# Designing an antibody against metallopeptidase ImmA

This site on metallopeptidase ImmA mixes hydrophobic helix side chains with lysines, arginines and polar amides. A binder must cover the greasy parts while compensating polar groups for the water it displaces.

Target: MRDIKNIVEKLIKQYKTNNVYELISILNIKVFELPFEQEIGMYRFIKNNRVIIISQNLNEITKKFILSHELGHAILHRKENCFYLKHNTFSKVSSFEIEANKFAAELLIPDDELNICIENNFTIEQASQYFKVPIDLIKLKRGI

Starting antibody Fv: VH: QITLKESGPTLVKPTQTLTLTCTVSGFSLTSYSVHWIRQPPGKALEWLGVINQLGIENYNAAFMSRLTITKDNSKNQVVLTMNNMDPVDTATYYCAREETFDYDFEYWGQGTLVTVSS VL: DIQMTQSPSSLSASVGDRVTITCKASQDESLYEAWYQQKPGKAPKLLIYDEDDRATGVPDRFSGSGYGTDFTFTISSLQPEDIATYFCQQYDFLTYTFGQGTKLEIK

Backbone model:
Amino acid sequence: MRDIKNIVEKLIKQYKTNNVYELISILNIKVFELPFEQEIGMYRFIKNNRVIIISQNLNEITKKFILSHELGHAILHRKENCFYLKHNTFSKVSSFEIEANKFAAELLIPDDELNICIENNFTIEQASQYFKVPIDLIKLKRGI
Amino acid sequence: QITLKESGPTLVKPTQTLTLTCTVSGFSLTSYSVHWIRQPPGKALEWLGVINQLGIENYNAAFMSRLTITKDNSKNQVVLTMNNMDPVDTATYYCAREETFDYDFEYWGQGTLVTVSS
Amino acid sequence: DIQMTQSPSSLSASVGDRVTITCKASQDESLYEAWYQQKPGKAPKLLIYDEDDRATGVPDRFSGSGYGTDFTFTISSLQPEDIATYFCQQYDFLTYTFGQGTKLEIK
Repeated sequence: MRDIKNIVEKLIKQYKTNNVYELISILNIKVFELPFEQEIGMYRFIKNNRVIIISQNLNEITKKFILSHELGHAILHRKENCFYLKHNTFSKVSSFEIEANKFAAELLIPDDELNICIENNFTIEQASQYFKVPIDLIKLKRGI
Repeated sequence: QITLKESGPTLVKPTQTLTLTCTVSGFSLTSYSVHWIRQPPGKALEWLGVINQLGIENYNAAFMSRLTITKDNSKNQVVLTMNNMDPVDTATYYCAREETFDYDFEYWGQGTLVTVSS
Repeated sequence: DIQMTQSPSSLSASVGDRVTITCKASQDESLYEAWYQQKPGKAPKLLIYDEDDRATGVPDRFSGSGYGTDFTFTISSLQPEDIATYFCQQYDFLTYTFGQGTKLEIK
């Protein structure tokens, strides 16, 4: 069984950042934005290139999450072609999508900061606003 | 056209500091990570550490207390410094190039044998 | 730290034989796996990268596979020039770890 938290901690230690935009650049992952009507992300491995494709005009919170989710595929599922729809990510998903969500949660929600939020009685909505991530990602990180 | 070449002393006394230089050609140190890997005679390869394209260093925990890797991008040089050498550190020392998204070593130097003896 | 346990440590086979070498990772945290050939006095040569891809110019008798902690390297029909030591290698974002090697000899 993969220890995704430990993998993410090693990644952050290696590159000294948890910023998904910086990590995508450092790891030479290509990103394309296309005019999809739904909030979509895709990960493709094409001729030794790791490629992320996302919807145009995503708000910053959604874009950060989708990029972190697709980065999870680039790291954990390097040779798999993976498709994300926002509506389905947290309810009925393959094992690959569950792992990519856990990767995003570990990357975007550091334990020490989350513990401070809990100690100060933050609601999940307040924590979502603090980390600038979807509420469902806070729930995943906390195991609720 | 891509080459790496290790240079430095071939004989070092115990407790002395080893300094090896990897001179690279055919690529930029601002684009690729360079690693140091050693092989004691008749034994397995041991990864020592890396300096990546951004100048970020990472070391094998077993060696990190006495190991430093630096680079000079303009001189195409990556330098390994290893303190407090011991006879068990006798090995062939290689530098090798990694691409940023593949974690393998396609391009190696020829290696330099460093003997540590009194 | 992840350890790579390579098996067997030495192997003797005839020309034309199928040869199989395995590596087992101590933890399921490896994100990358590769195989190298090394001849005496030479630097290692990359044969298989990313578990199952052949490096440029590597003959198709060489192959790799694996999942989780179990990785396999195969020579489908051994040739005289394949006498060498073979190593696996993994990466886990922190450490590059090599197997101890398999010395392959021709009977």

All structures and binding effects here are computed, not measured. Numbering runs sequentially along each chain.

## Heavy-chain F101→Q/Y103→W

Problem: The starting antibody has no reliable pose, so these CDR-H3 residues have no known partners. What do an amide and a larger ring do?

Solution: Predicted affinity rises sharply, making this the running best. Heavy-chain Q101 hydrogen-bonds to the target's N28 backbone and, through its own backbone, to target R78, against which the tryptophan rests. Either replacement could be anchoring the loop.

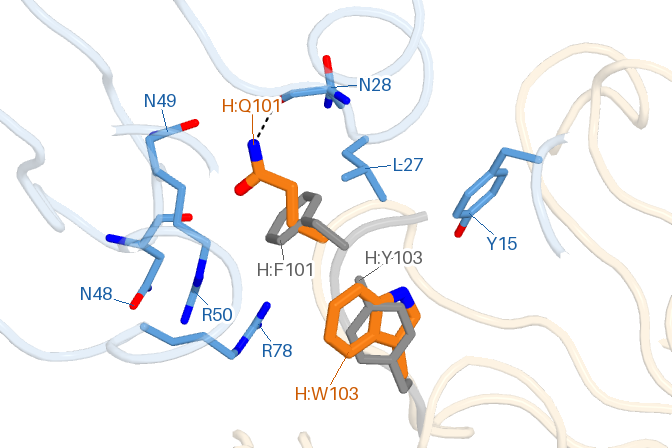
Heavy-chain F101→Q/Y103→W near target N28 and R78, with old side chains gray, new ones orange and target residues blue. Each close-up shows one of several predicted models, with close polar atoms joined by dashes; the description keeps to bonds found in a majority of the models.

## Heavy-chain L54→I/Q101→F

Problem: The leucine touches target I26, and the glutamine bonds to target N28 and R78. Can isoleucine and phenylalanine substitute?

Solution: Predicted affinity falls far below the running best, and no dependable pose remains. Phenylalanine's inability to form side-chain hydrogen bonds is a likely cause.

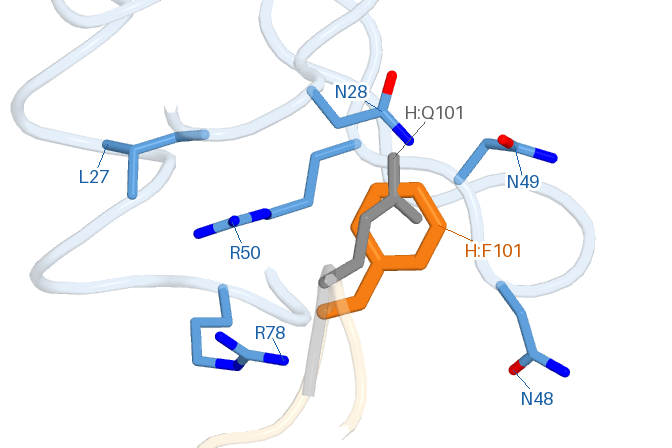
Heavy-chain Q101→F near target N28 and R78.

## Heavy-chain N52→H/Q53→H/E57→D/E106→D

Problem: The glutamine grazes target I26, while the others lack steady contacts. What follows from two histidines and two shorter acids?

Solution: Predicted affinity rises, and all four carry forward. Heavy-chain H52 hydrogen-bonds to target Q14 and lies against Y15, heavy-chain H53 meets target I26, and heavy-chain D57 forms a salt bridge with target K16. CDR-H2 probably explains the gain, since heavy-chain D106 finds no partner.

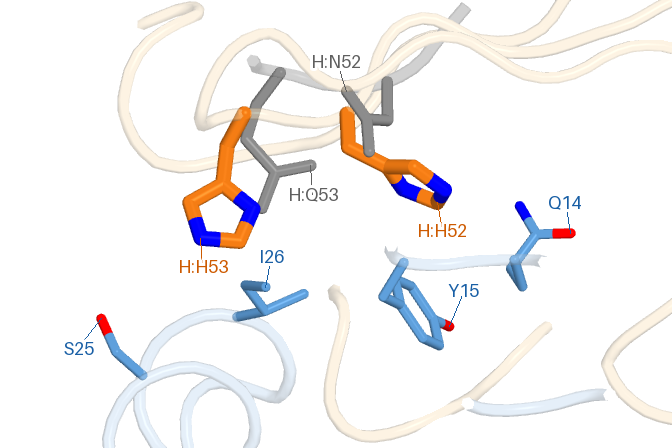
Heavy-chain N52→H/Q53→H near target Q14, Y15 and I26.

## Heavy-chain H53→Y/I56→L/N58→G and light-chain D53→S

Problem: On the target, the histidine touches I26, the isoleucine Y15, K16 and I26, the asparagine K13 and Q14, and the aspartate K79. How does this variant fare?

Solution: It is discarded after a large fall in predicted affinity. Tyrosine adds hydrogen bonds to the target backbone, but glycine loses others, leucine reaches only target I26, and serine trades a salt bridge for a hydrogen bond. The losses apparently dominate.

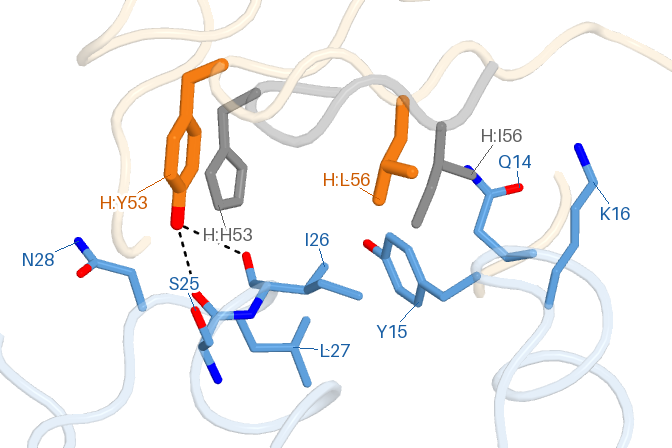
Heavy-chain H53→Y/I56→L near target Y15, S25 and I26.

## Light-chain E29→D/D50→Q/D53→W/F93→W

Problem: The glutamate pairs with target K10, and the aspartates collectively with R50, R78 and K79. The phenylalanine nestles among target I7, K10, L11, Y15 and I75. What happens when all four change?

Solution: Predicted affinity falls steeply, so the running best stands. Without a reliable pose, lost charges and crowding by tryptophan are only plausible explanations.

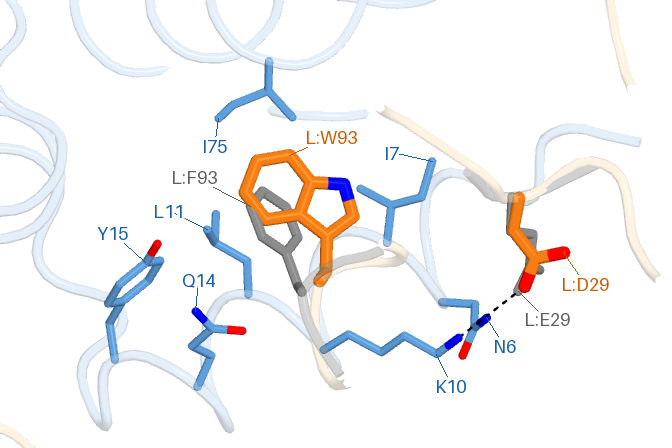
Light-chain E29→D/F93→W near target I7, K10 and Y15.

## Heavy-chain L54→I/N58→H

Problem: The leucine contacts target I26, and the asparagine bonds to the backbone of target K13 and Q14. How do an isomer and a ring compare?

Solution: Predicted affinity falls, and neither is kept. Isoleucine retains its partner, but histidine bonds to target Q14 without those backbone links, which may loosen CDR-H2.

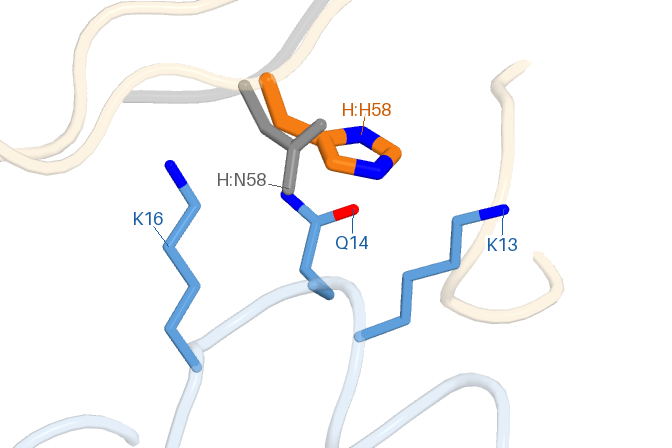
Heavy-chain N58→H near target K13 and Q14.

## Heavy-chain L54→F/Q101→F/W103→Y and light-chain E29→D

Problem: On the target, the leucine meets I26, the glutamine N28, N49, R50 and R78, the tryptophan L27 and R78, and the glutamate N6 and K10. What does this combination do?

Solution: Predicted affinity falls sharply, leaving the running best unchanged. Heavy-chain F101 loses the bonds to the target backbone, heavy-chain Y103 exchanges packing for a bond to target R50, and light-chain D29 makes only glancing contact. A disrupted CDR-H3 probably contributes.

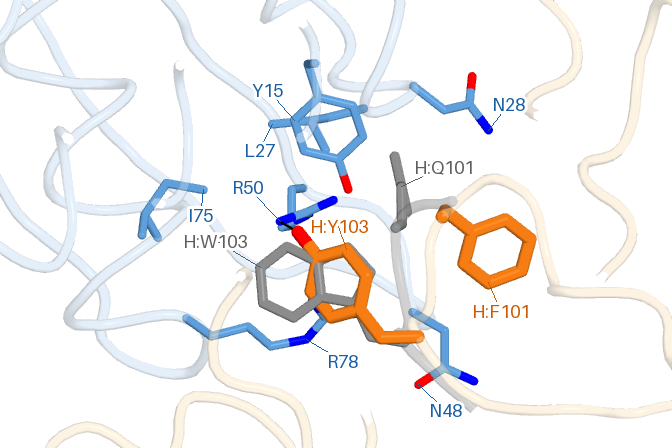
Heavy-chain Q101→F/W103→Y near target N28, R50 and R78.

## Light-chain E29→D/L94→S

Problem: Both residues contact target K10, and the glutamate also bonds to target N6 near the acidic D3. What do smaller side chains bring?

Solution: Predicted affinity rises, giving a new running best. Aspartate keeps both polar links and adds packing against target I7, while serine still touches target K10. A closer fit or less repulsion may help, though neither replacement is tested alone.

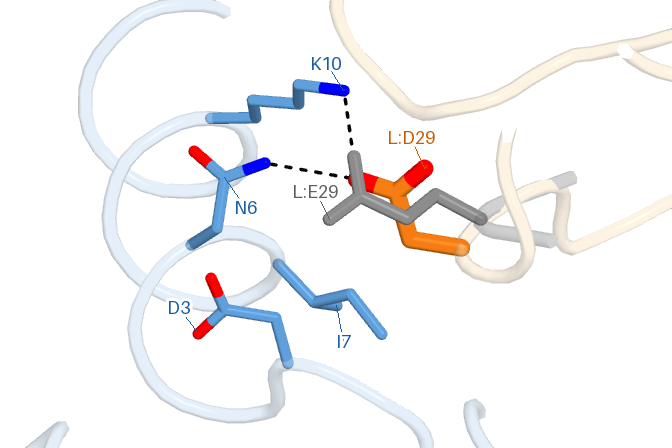
Light-chain E29→D near target D3, N6, I7 and K10.

## Heavy-chain D57→E and light-chain D29→E

Problem: These aspartates pair with target K16 and K10, respectively. Does length matter when charge is constant?

Solution: Predicted affinity falls, so both aspartates stay. Heavy-chain E57 loses its salt bridge, and light-chain E29 approaches target D3. The extra methylenes seem to misplace the charges.

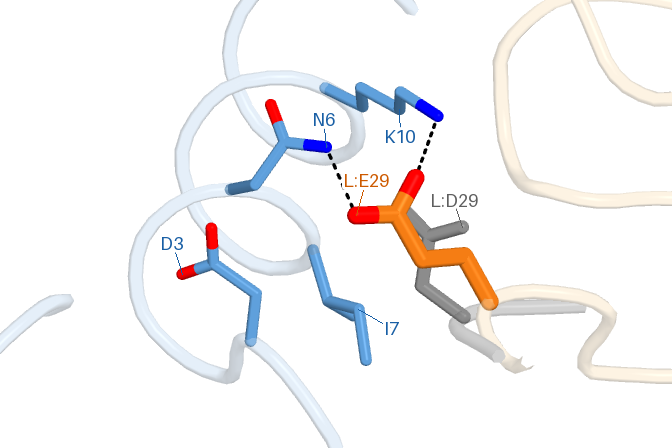
Light-chain D29→E near target D3 and K10.

## Heavy-chain L54→V/N58→T and light-chain L31→I/E33→F

Problem: The heavy-chain pair contacts target I26, K13 and Q14. Light-chain L31 touches target I7 and I75, while light-chain E33 has no steady partner. What results?

Solution: All four join the running best as predicted affinity rises. Threonine bonds to both backbone and side chain of target Q14, a possible reason. Valine retains target I26, isoleucine retains I7, and phenylalanine makes no steady contact. Light-chain D29 now nears target D3 and loses its salt bridge, so that charge arrangement appears dispensable.

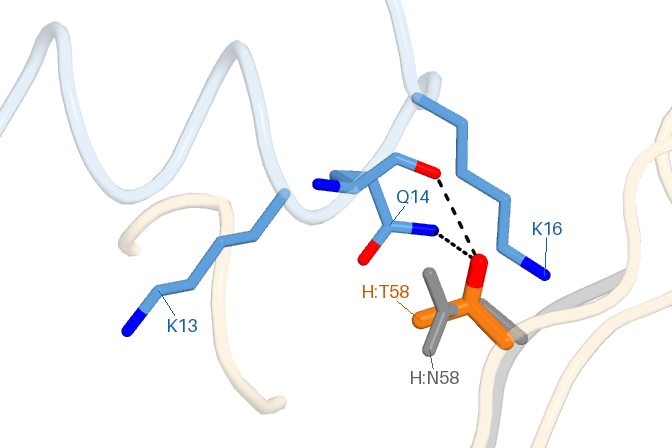
Heavy-chain N58→T near target K13 and Q14.

## Heavy-chain T58→N/D102→G

Problem: The threonine bonds to target Q14, and the aspartate to target N48 and R78. What do asparagine and glycine change?

Solution: Predicted affinity holds about level, and the running best stays. Asparagine bonds to the backbone of target K13 and Q14, while glycine gives up a hydrogen bond and a salt bridge. These may be worth little, or the effects may cancel.

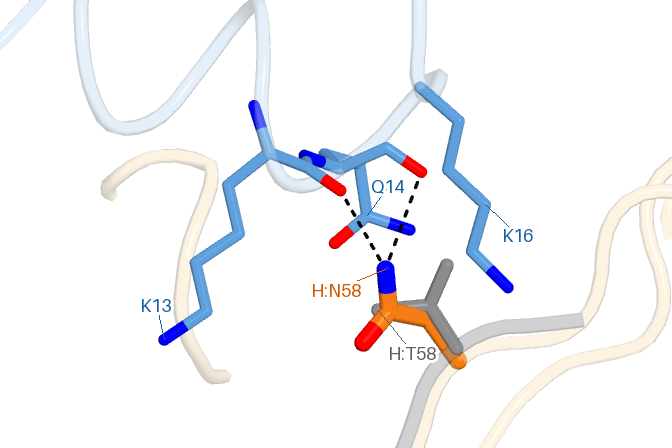
Heavy-chain T58→N near target K13 and Q14.

## Heavy-chain D57→E and light-chain D29→S/D92→E/F93→L

Problem: The aspartates engage target K16, N6 and K10, respectively, and the phenylalanine covers the hydrophobic patch. How does this variant compare?

Solution: Predicted affinity falls a long way, and nothing is kept. Light-chain E92 preserves its salt bridge, but heavy-chain E57 does not. Serine loses contact, and leucine misses target Y15 and I75. Several losses probably add up.

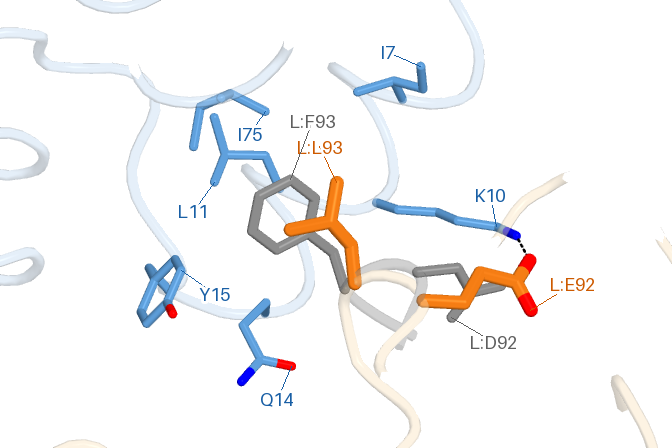
Light-chain D92→E/F93→L near target K10, Y15 and I75.

## Light-chain S30→P/Y91→R

Problem: The serine's backbone bonds to target R2, and the tyrosine brushes target Q14 and Y15. What do proline and arginine do?

Solution: Predicted affinity falls, and the variant is set aside. Arginine bonds to target Y15, but heavy-chain W103 stops doing so, and proline loses the backbone bond. Added positive charge may also suit this basic site poorly.

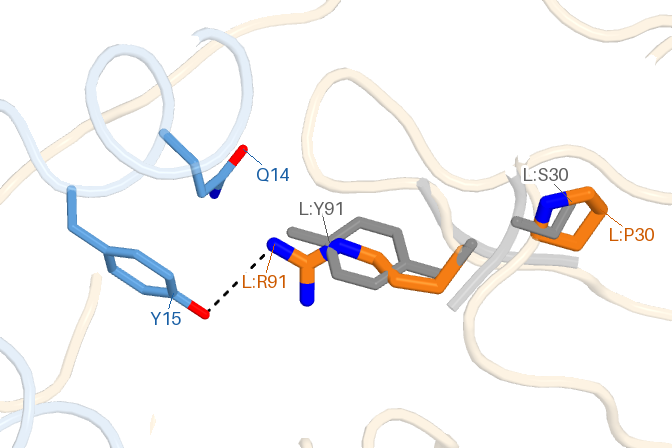
Light-chain S30→P/Y91→R near target Q14 and Y15.

## Heavy-chain D57→Q and light-chain F93→M

Problem: The aspartate pairs with target K16, and the phenylalanine spans the hydrophobic patch. Can neutral, flexible side chains serve?

Solution: The running best stands, as predicted affinity falls steeply. Glutamine keeps only the backbone-mediated bond, and methionine misses target I7 and Y15. Lost charge and reduced coverage may both matter.

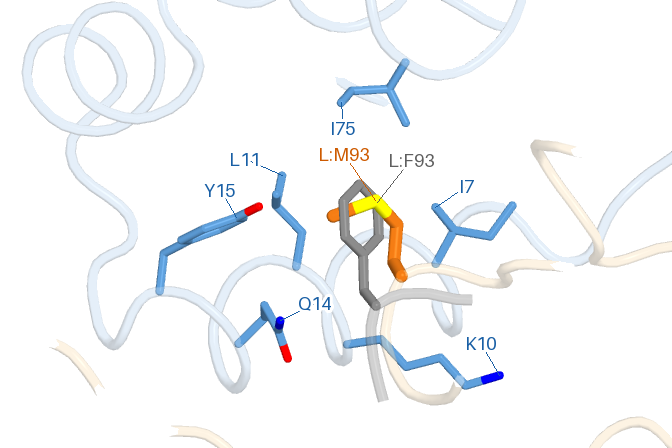
Light-chain F93→M near target I7, L11, Y15 and I75.

## What the predictions favor

The overall best is the variant that adds heavy-chain L54→V/N58→T and light-chain L31→I/E33→F. Its interface is confidently modelled, with predicted affinity far above the start.

Final antibody Fv: VH: QITLKESGPTLVKPTQTLTLTCTVSGFSLTSYSVHWIRQPPGKALEWLGVIHHVGIDTYNAAFMSRLTITKDNSKNQVVLTMNNMDPVDTATYYCAREETQDWDFDYWGQGTLVTVSS VL: DIQMTQSPSSLSASVGDRVTITCKASQDDSIYFAWYQQKPGKAPKLLIYDEDDRATGVPDRFSGSGYGTDFTFTISSLQPEDIATYFCQQYDFSTYTFGQGTKLEIK

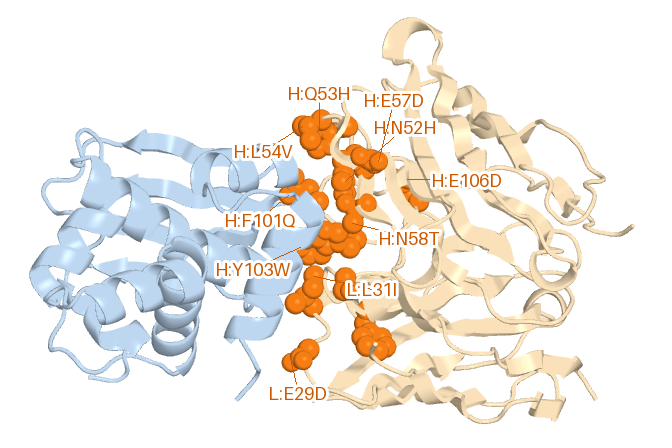
The final complex, with the target pale blue, the binder pale orange and side chains that differ from the start as orange spheres.

The predictions favor an aromatic ring, light-chain F93, on the target's I7, L11, Y15 and I75 patch. They also favor an amide, heavy-chain Q101, against the backbone of target N28 and R50, with the large heavy-chain W103 beside target Y15 and L27. Heavy-chain H52 and T58 supply hydrogen bonds to target Q14, while heavy-chain H53, V54 and I56 together cover target I26 and Y15.

Short acids suit the lysines: heavy-chain D57 for target K16, light-chain D92 for target K10, and light-chain D50, D52 and D53 for target K79.

Since replacements always come in groups, the cautions are inferences. The predictions disfavor phenylalanine at heavy-chain 101, glycine or histidine at heavy-chain 58, a longer or neutral residue at heavy-chain 57, and leucine, methionine or tryptophan at light-chain 93.